# Varying a minibinder against a bacterial PD(D/E)XK endonuclease domain-containing protein

Target sequence: MRGVFLVAAELSRLGLIVSPTSRSAHGADLLVTDQSCNKAFSVQVKTNAKTFGFWLLNKNAKDLTSRSHIYVFVNLRDKGNKPEYFVVPSKIVSKKMSTEELQKSNWYSFELKDANPYLNKWTIFKL

Starting binder: SSDSNFSQLKKVLKKAKKSVTNKDEKTAIKVVIKALKELLEQAKEDGDEDTIEPIEELLELAEELLKQ

Structure prediction before any mutation:
């Protein structure tokens, strides 16, 4: 929840209209539109409260790809440091995610090294 | 290298699919369990329910390996 509110604040500061979801649709945390309501995005937020070098994903990350579906990965870092935000197209997340098979479930992740080129790439919301 | 904490976790858990026989391996698994518990707490606090099941499965496996 903390990461979702931080991302919503950043998007609002950029002049975007931001609405939280009921979390029952498409695995998105936020719905985002510009002020003219000409563009709409679904945003999935993934937060790392410690520096693990990755974020966990659910399995729909493989298939839920659209120009309108955006991930924002948040690295909260140590106390006193500003959070880092990585704004990544869902197509890139699907392409570069890692999978590890367990007995009952699969472990899906997105690594920090693959997120680094997308640091503060908020311009994706301008289309 | 992608020698993140996750990369090390994967190596330990791939090895642990077989069996655990010595104290050095048990110490490494305890470190992994601590990291997984922190990750689980973060997922619950953030409402990231999609990731809870794989974390819990890894924890169950790691804790069973310590019982050997």
């Amino acid at each position: 929840m903390r990461g979702v509110f931080l991302v919503a604040a950043e998007l609002s500061r950029l002049g975007l209209i931001v609405s939280p979801t009921s979390r029952s649709a498409h695995g998105a945390d936020l719905l985002v539109t510009d002020q003219s309501c000409n563009k709409a995005f679904s945003v999935q937020v993934k937060t790392n409260a410690k520096t693990f070098g990755f974020w966990l994903l659910n399995k729909n990350a493989k298939d839920l790809t659209s120009r309108s579906h955006i991930y924002v990965f948040v690295n909260l870092r140590d106390k006193g440091n500003k959070p880092e935000y990585f704004v990544v197209p869902s197509k890139i997340v699907s392409k570069k995610m890692s999978t590890e098979e367990l007995q009952k479930s699969n472990w899906y992740s997105f690594e920090l090294k693959d997120a680094n080129p997308y640091l503060n790439k908020w311009t994706i919301f301008k289309l | 290298s992608s020698d993140s904490n996750f990369s090390q976790l994967k190596k330990v858990l791939k090895k642990a699919k077989k069996s655990v026989t010595n104290k050095d391996e048990k110490t490494a698994i305890k470190v992994v369990i601590k990291a997984l518990k922190e990750l689980l707490e973060q997922a619950k606090e953030d409402g990231d329910e999609d990731t809870i099941e794989p974390i819990e499965e890894l924890l169950e496996l790691a804790e069973e390996l310590l019982k050997q």

All structures and binding outcomes here were computed, and none was measured.

## 1. P54E and E57Y

Judged against the starting design, the P54E/E57Y variant had a looser predicted hold on the target and no reliable pose. On binder helix 3, P54 had grazed target L102 and S105–W107, while E57 had hydrogen-bonded to the target's Q103–S105 backbone and S105 side chain. Tyrosine probably could not replace a carboxylate's grip on that loop, though P54E may also have contributed.

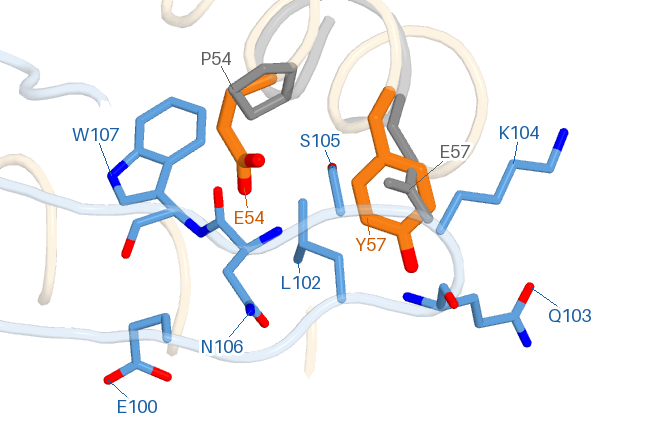
P54E and E57Y overlaid on the earlier pose near target L102–W107, with old side chains gray, new ones orange and target residues blue. The close-ups each come from a single predicted structure, whose polar contacts are dashed; the text follows the consensus of the predictions, so the two can differ.

## 2. K17A and P54A

The binder with K17A and P54A was predicted to underperform the current lead, still the starting design. Its placement was uncertain. Binder K17 had only brushed target E101, and P54 had been similarly peripheral, so the contacts offered little explanation.

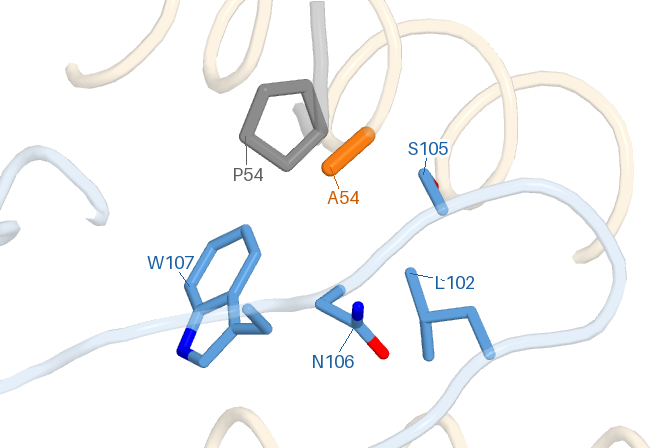
P54A beside target L102, S105, N106 and W107.

## 3. S2A and F6L

With S2A and F6L in place, the target was modelled as engaged about as well as by the current lead, which was retained. Binder A2 gained a backbone hydrogen bond to target G53. On helix 1, F6 had rested against target F54, E100, W107 and S109, whereas L6 met F54 and E111. The ring seemed dispensable, unless the new bond offset its loss.

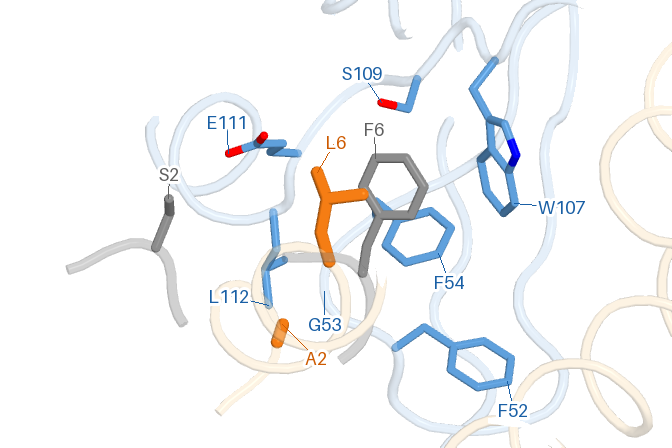
F6L and S2A near target G53, F54, W107 and E111.

## 4. F6I and E57T

The changes F6I and E57T loosened the predicted hold, leaving no dependable pose. Threonine was probably too short to reproduce binder E57's bonds to the target loop. Isoleucine also removed the ring that had lain against target F54 and W107, so the causes could not be separated.

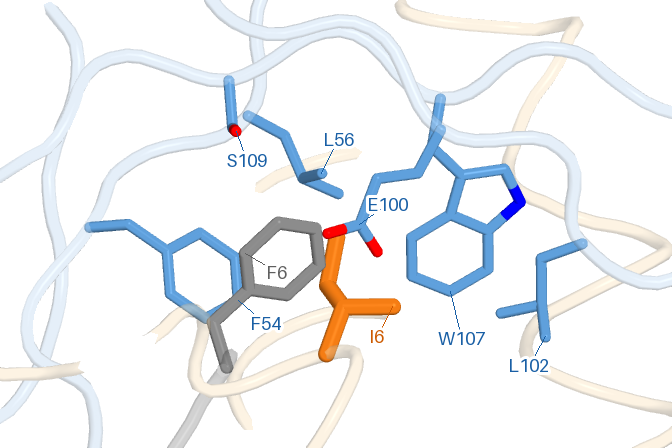
F6I among target F54, E100, W107 and S109.

## 5. K10E, L39I and Q42H

Against the current lead, the K10E/L39I/Q42H variant's computed hold was looser, and its position unresolved. K10E replaced a salt bridge to target E100 with likely repulsion. On binder helix 2, L39 had nestled against target F52, F54, L56 and W107, and Q42 had bonded to the backbone of target T47 and A49. Altered side-chain shapes could have upset either fit.

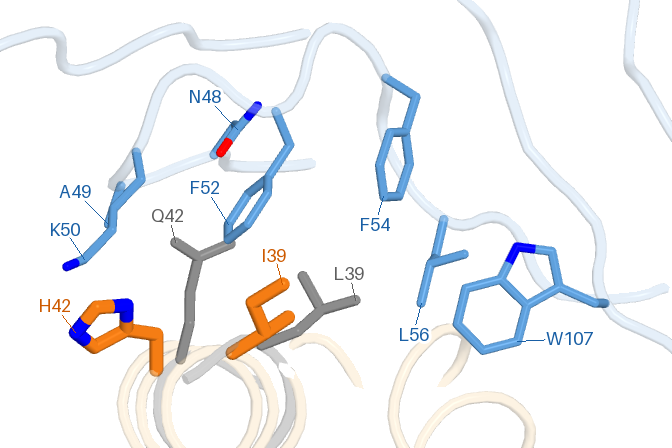
Q42H and L39I overlaid on the earlier pose near target N48, A49, F52, F54 and W107.

## 6. D46F and T51K

The binder with D46F and T51K fell short of the current lead in prediction and could not be placed reliably. Binder D46 had hydrogen-bonded to the backbone of target M1, and binder T51 had leaned on target L56. A ring at the polar site or a charge beside the leucine could each have been costly.

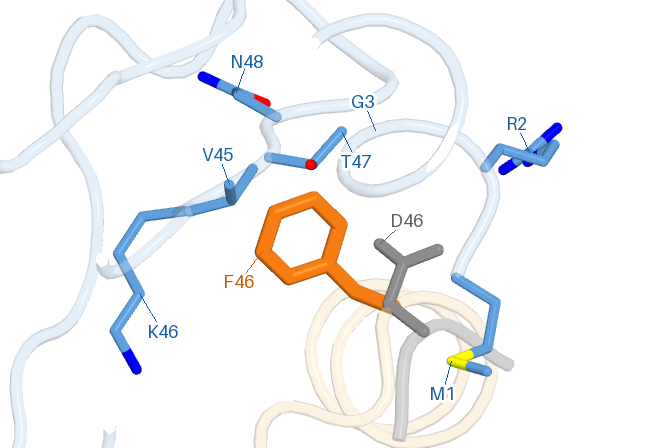
D46F overlaid on the earlier pose near target M1, R2 and K46–N48.

## 7. F6Y and K10R

With F6Y and K10R, predicted engagement surpassed the current lead's, and both mutations were carried forward. The pose shifted. Binder Y6 lay against target F54 and E111, giving up F6's other contacts. Where K10 had paired with target E100, R10 formed salt bridges to both E100 and E111, plausibly thanks to its broader charged group.

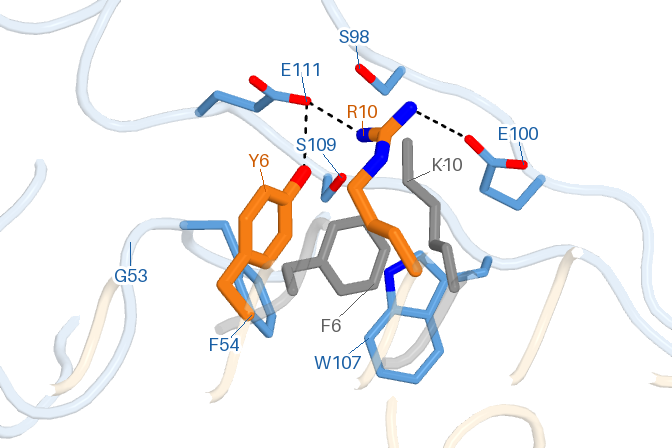
F6Y and K10R near target F54, E100 and E111.

## 8. E38D, Q42L and I55V

The mutations E38D, Q42L and I55V weakened the modelled hold relative to the current lead. Binder L42 touched target N48 and A49 but could not make glutamine's hydrogen bonds. V55 only skimmed target L56 and W107, where isoleucine had sat snugly, and position 38 remained marginal. New polar contacts to target R2 and K46 apparently did not compensate.

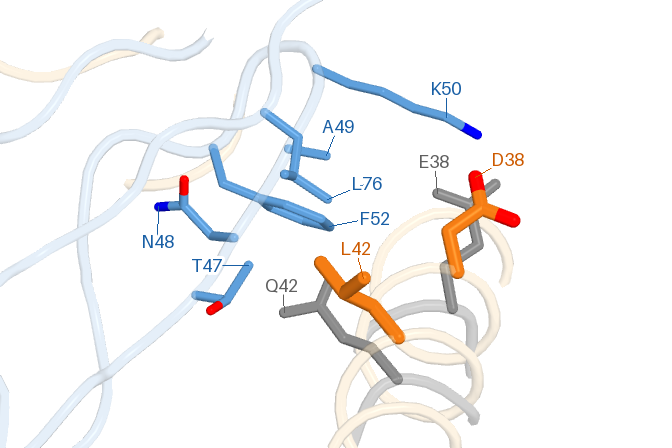
Q42L and E38D near target T47–K50 and F52.

## 9. D3F and Y6S

Compared with the current lead, the D3F/Y6S variant had a firmer predicted hold and became the new lead. The pose shifted again. Binder D3 had lacked a stable contact, but F3 lay against target F52 and bonded backbone to backbone with target G53. The small S6 kept Y6's contact with target F54 and added hydrogen bonds to target W107, S109 and E111. Either change could have driven the gain.

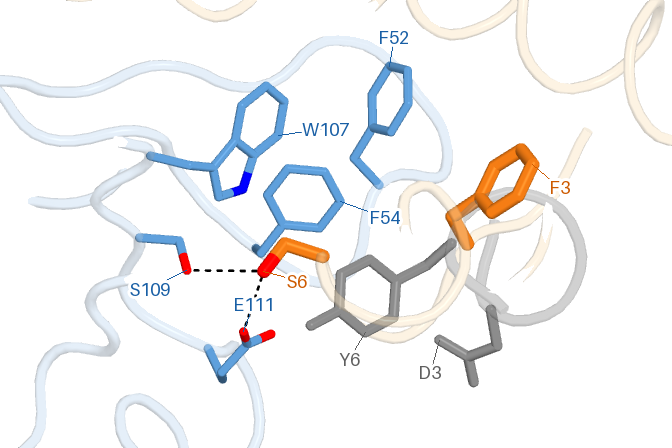
Y6S and D3F near target F52, F54, W107, S109 and E111, with the old binder overlaid on the new pose.

## 10. S2H, L9M and I55V

The binder with S2H, L9M and I55V was predicted to underperform the current lead by a wide margin, and no trustworthy pose emerged. Binder S2 had only grazed target T51. L9 had contacted target F54 and W107, and I55 target L56 and W107, so disturbed hydrophobic packing around the tryptophan was one possible cause.

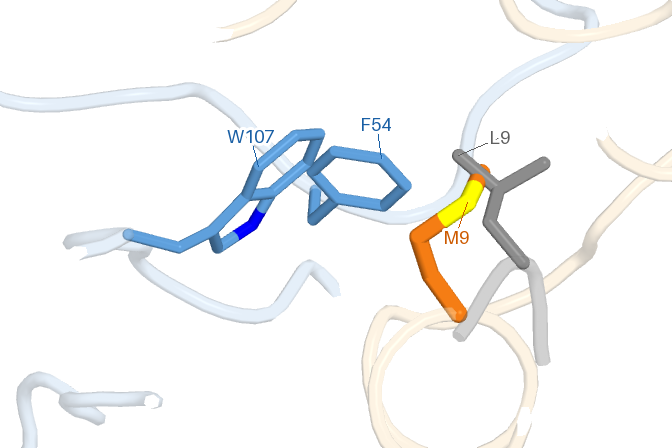
L9M beside target F54 and W107.

## 11. P54A and L58Y

With P54A and L58Y, computed engagement was far worse than the current lead's, and the binding mode was unclear. Binder P54 had by now settled against target S105–W107, and L58 against target L102 and W107. Alanine may have left a gap, while tyrosine may have crowded a site suited to leucine.

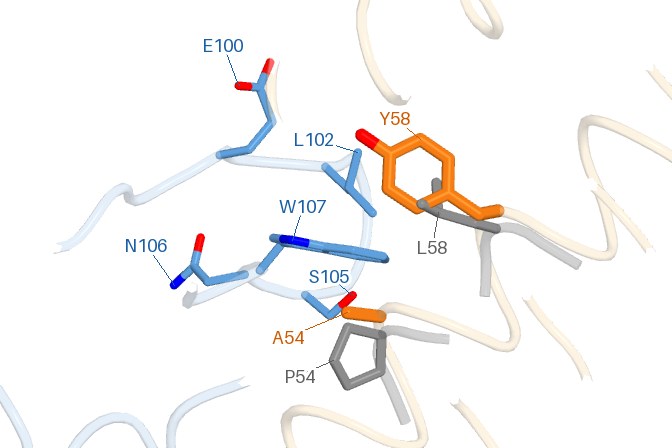
P54A and L58Y near target L102 and S105–W107.

## 12. K14N, E38G and Q42N

The changes K14N, E38G and Q42N made the predicted hold looser than the current lead's. Binder position 14 lost its faint contact with target E100, and G38 kept little of glutamate's contact with target F52. N42 still bonded to target N48 but no longer to the target A49 backbone, suggesting that glutamine's length mattered.

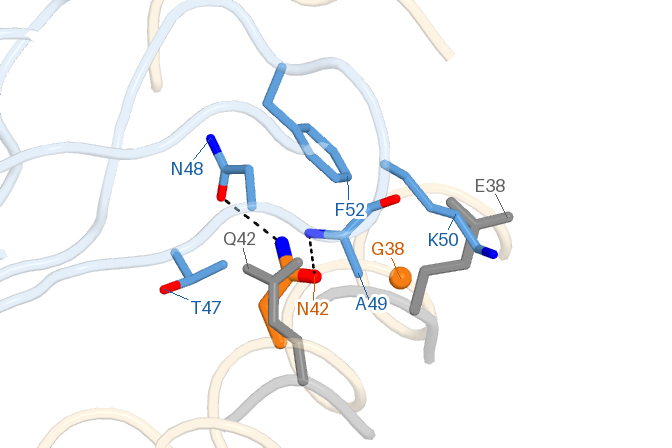
Q42N and E38G near target N48, A49 and F52.

## 13. N5S, V20P and T51I

Judged against the current lead, the N5S/V20P/T51I variant's modelled hold was firmer, and all three mutations were kept. Binder position 5 stayed peripheral, and position 20 stayed off the interface. I51 met target L56 and L57, as threonine had, perhaps matching them better with its fully nonpolar side chain. The contacts did not clearly explain the gain, since binder L9 actually lost touch with target F54 and W107.

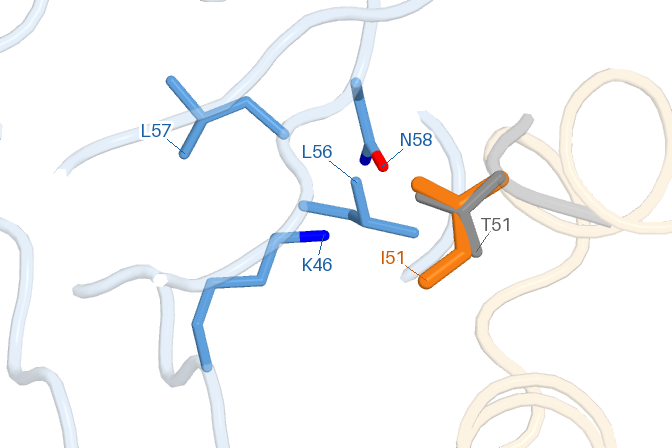
T51I near target K46 and L56–N58.

## 14. D48N and E57M

The binder with D48N and E57M trailed far behind the current lead in prediction. In a shifted pose, binder N48 contacted the target's L57 backbone and N58, but D48's salt bridge to target K46 was gone. M57 merely brushed target Q103, with none of E57's hydrogen bonds. Removing these acidic anchors probably outweighed the new contacts.

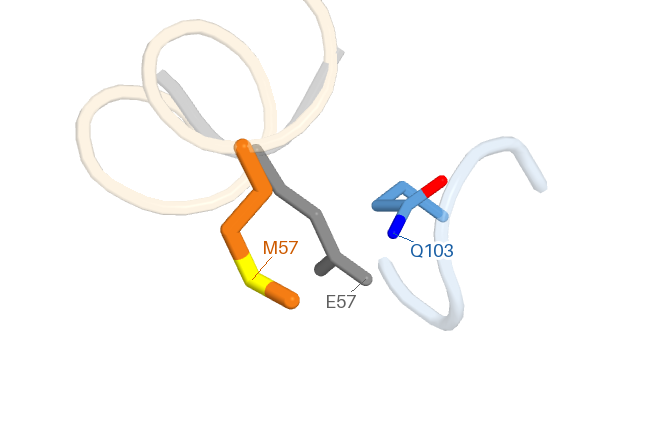
E57M beside target Q103, with the old binder overlaid on the new pose.

## 15. I55L and E57Q

With I55L and E57Q, the target was predicted to be engaged far worse than by the current lead. Binder L55 kept its contact with target L56 and added target W107, but Q57 only grazed target S105. Despite glutamine's similar size, the loop bonds vanished, suggesting that the site needed a carboxylate to accept hydrogen bonds from backbone NH groups.

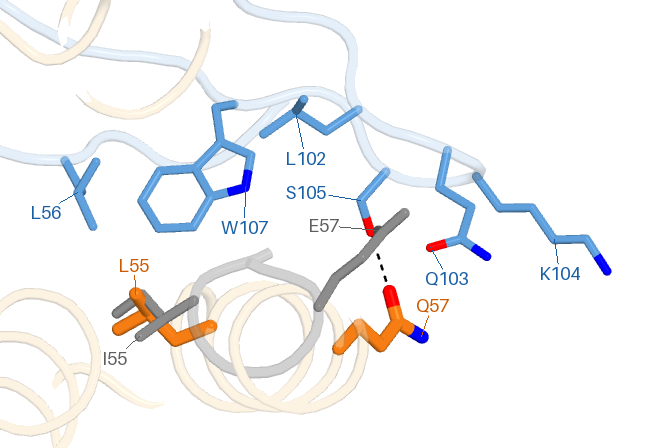
E57Q and I55L near target L56 and L102–S105.

## 16. S6A, E38K and I51F

The mutations S6A, E38K and I51F greatly loosened the computed hold relative to the current lead. Binder A6 touched target F54 and W107 but lacked serine's hydroxyl for bonding to target W107 and S109. K38 kept target F52 but lost target K50, possibly through repulsion. F51 reached target N58 as well as L56 and L57, yet the added packing apparently could not offset the losses.

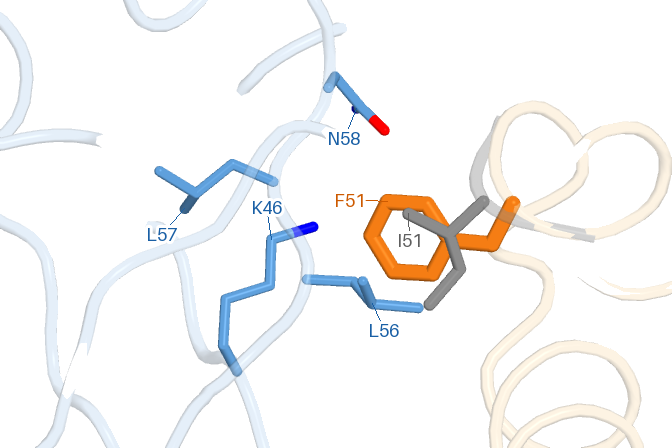
I51F near target K46 and L56–N58.

## 17. D50E and L61M

Against the current lead, the D50E/L61M variant had a firmer predicted hold, and both mutations were kept. On binder helix 3, E50 rested against target N58 just as D50 had, and position 61 made no lasting contact before or after. The contacts left the gain unexplained, though both new residues generally suit helices well.

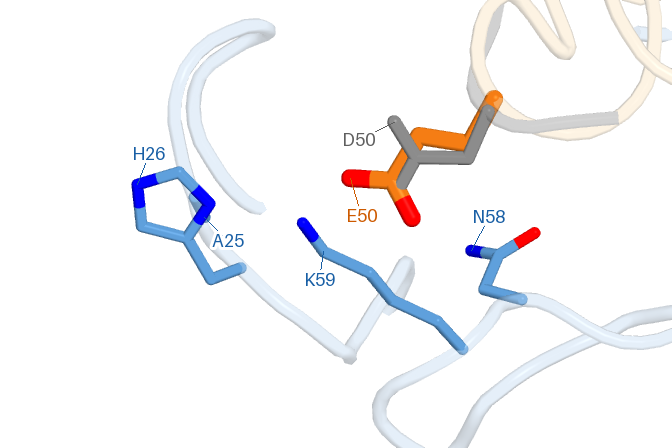
D50E near target A25, H26, N58 and K59.

## The final design

Variant 17 was the best overall, with a confidently modelled interface and far better predicted binding than the start. It carried D3F, N5S, F6S, K10R, V20P, D50E, T51I and L61M.

Final binder: SSFSSSSQLRKVLKKAKKSPTNKDEKTAIKVVIKALKELLEQAKEDGDEEIIEPIEELLEMAEELLKQ

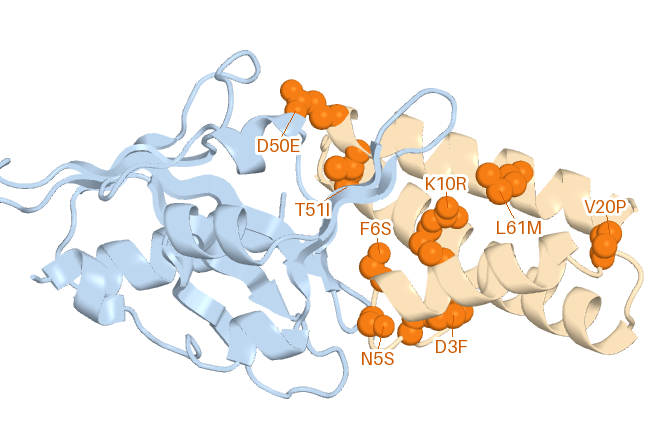
The final complex, with the target pale blue, the binder pale orange and side chains that differ from the start as orange spheres.

## What this target wants from a binder

Every variant combined mutations, so single-position preferences remained inferences. The predictions favored covering target F52, F54, L56, L57, L102 and W107 with nonpolar side chains: leucine at binder positions 39 and 58, isoleucine at 51 and 55, and proline at 54. Near the binder's N-terminus, they favored F3, whose backbone bonded to target G53, together with a small hydrogen-bonding serine at 6.

Among polar anchors, binder E57 had the most consistent support, as every variant replacing this link to the target's Q103–S105 loop fared worse. The models also favored binder Q42 for target T47–A49, D46 for the target M1 backbone, D48 for target K46, E38 beside target K50 and F52, and the positive R10 and K14 facing target E100.

The predictions argued against neutralizing binder positions 48 or 57, reversing the charge at 10 or 38, shortening 42 or 55, replacing P54, and putting aromatic rings at 46, 51 or 58.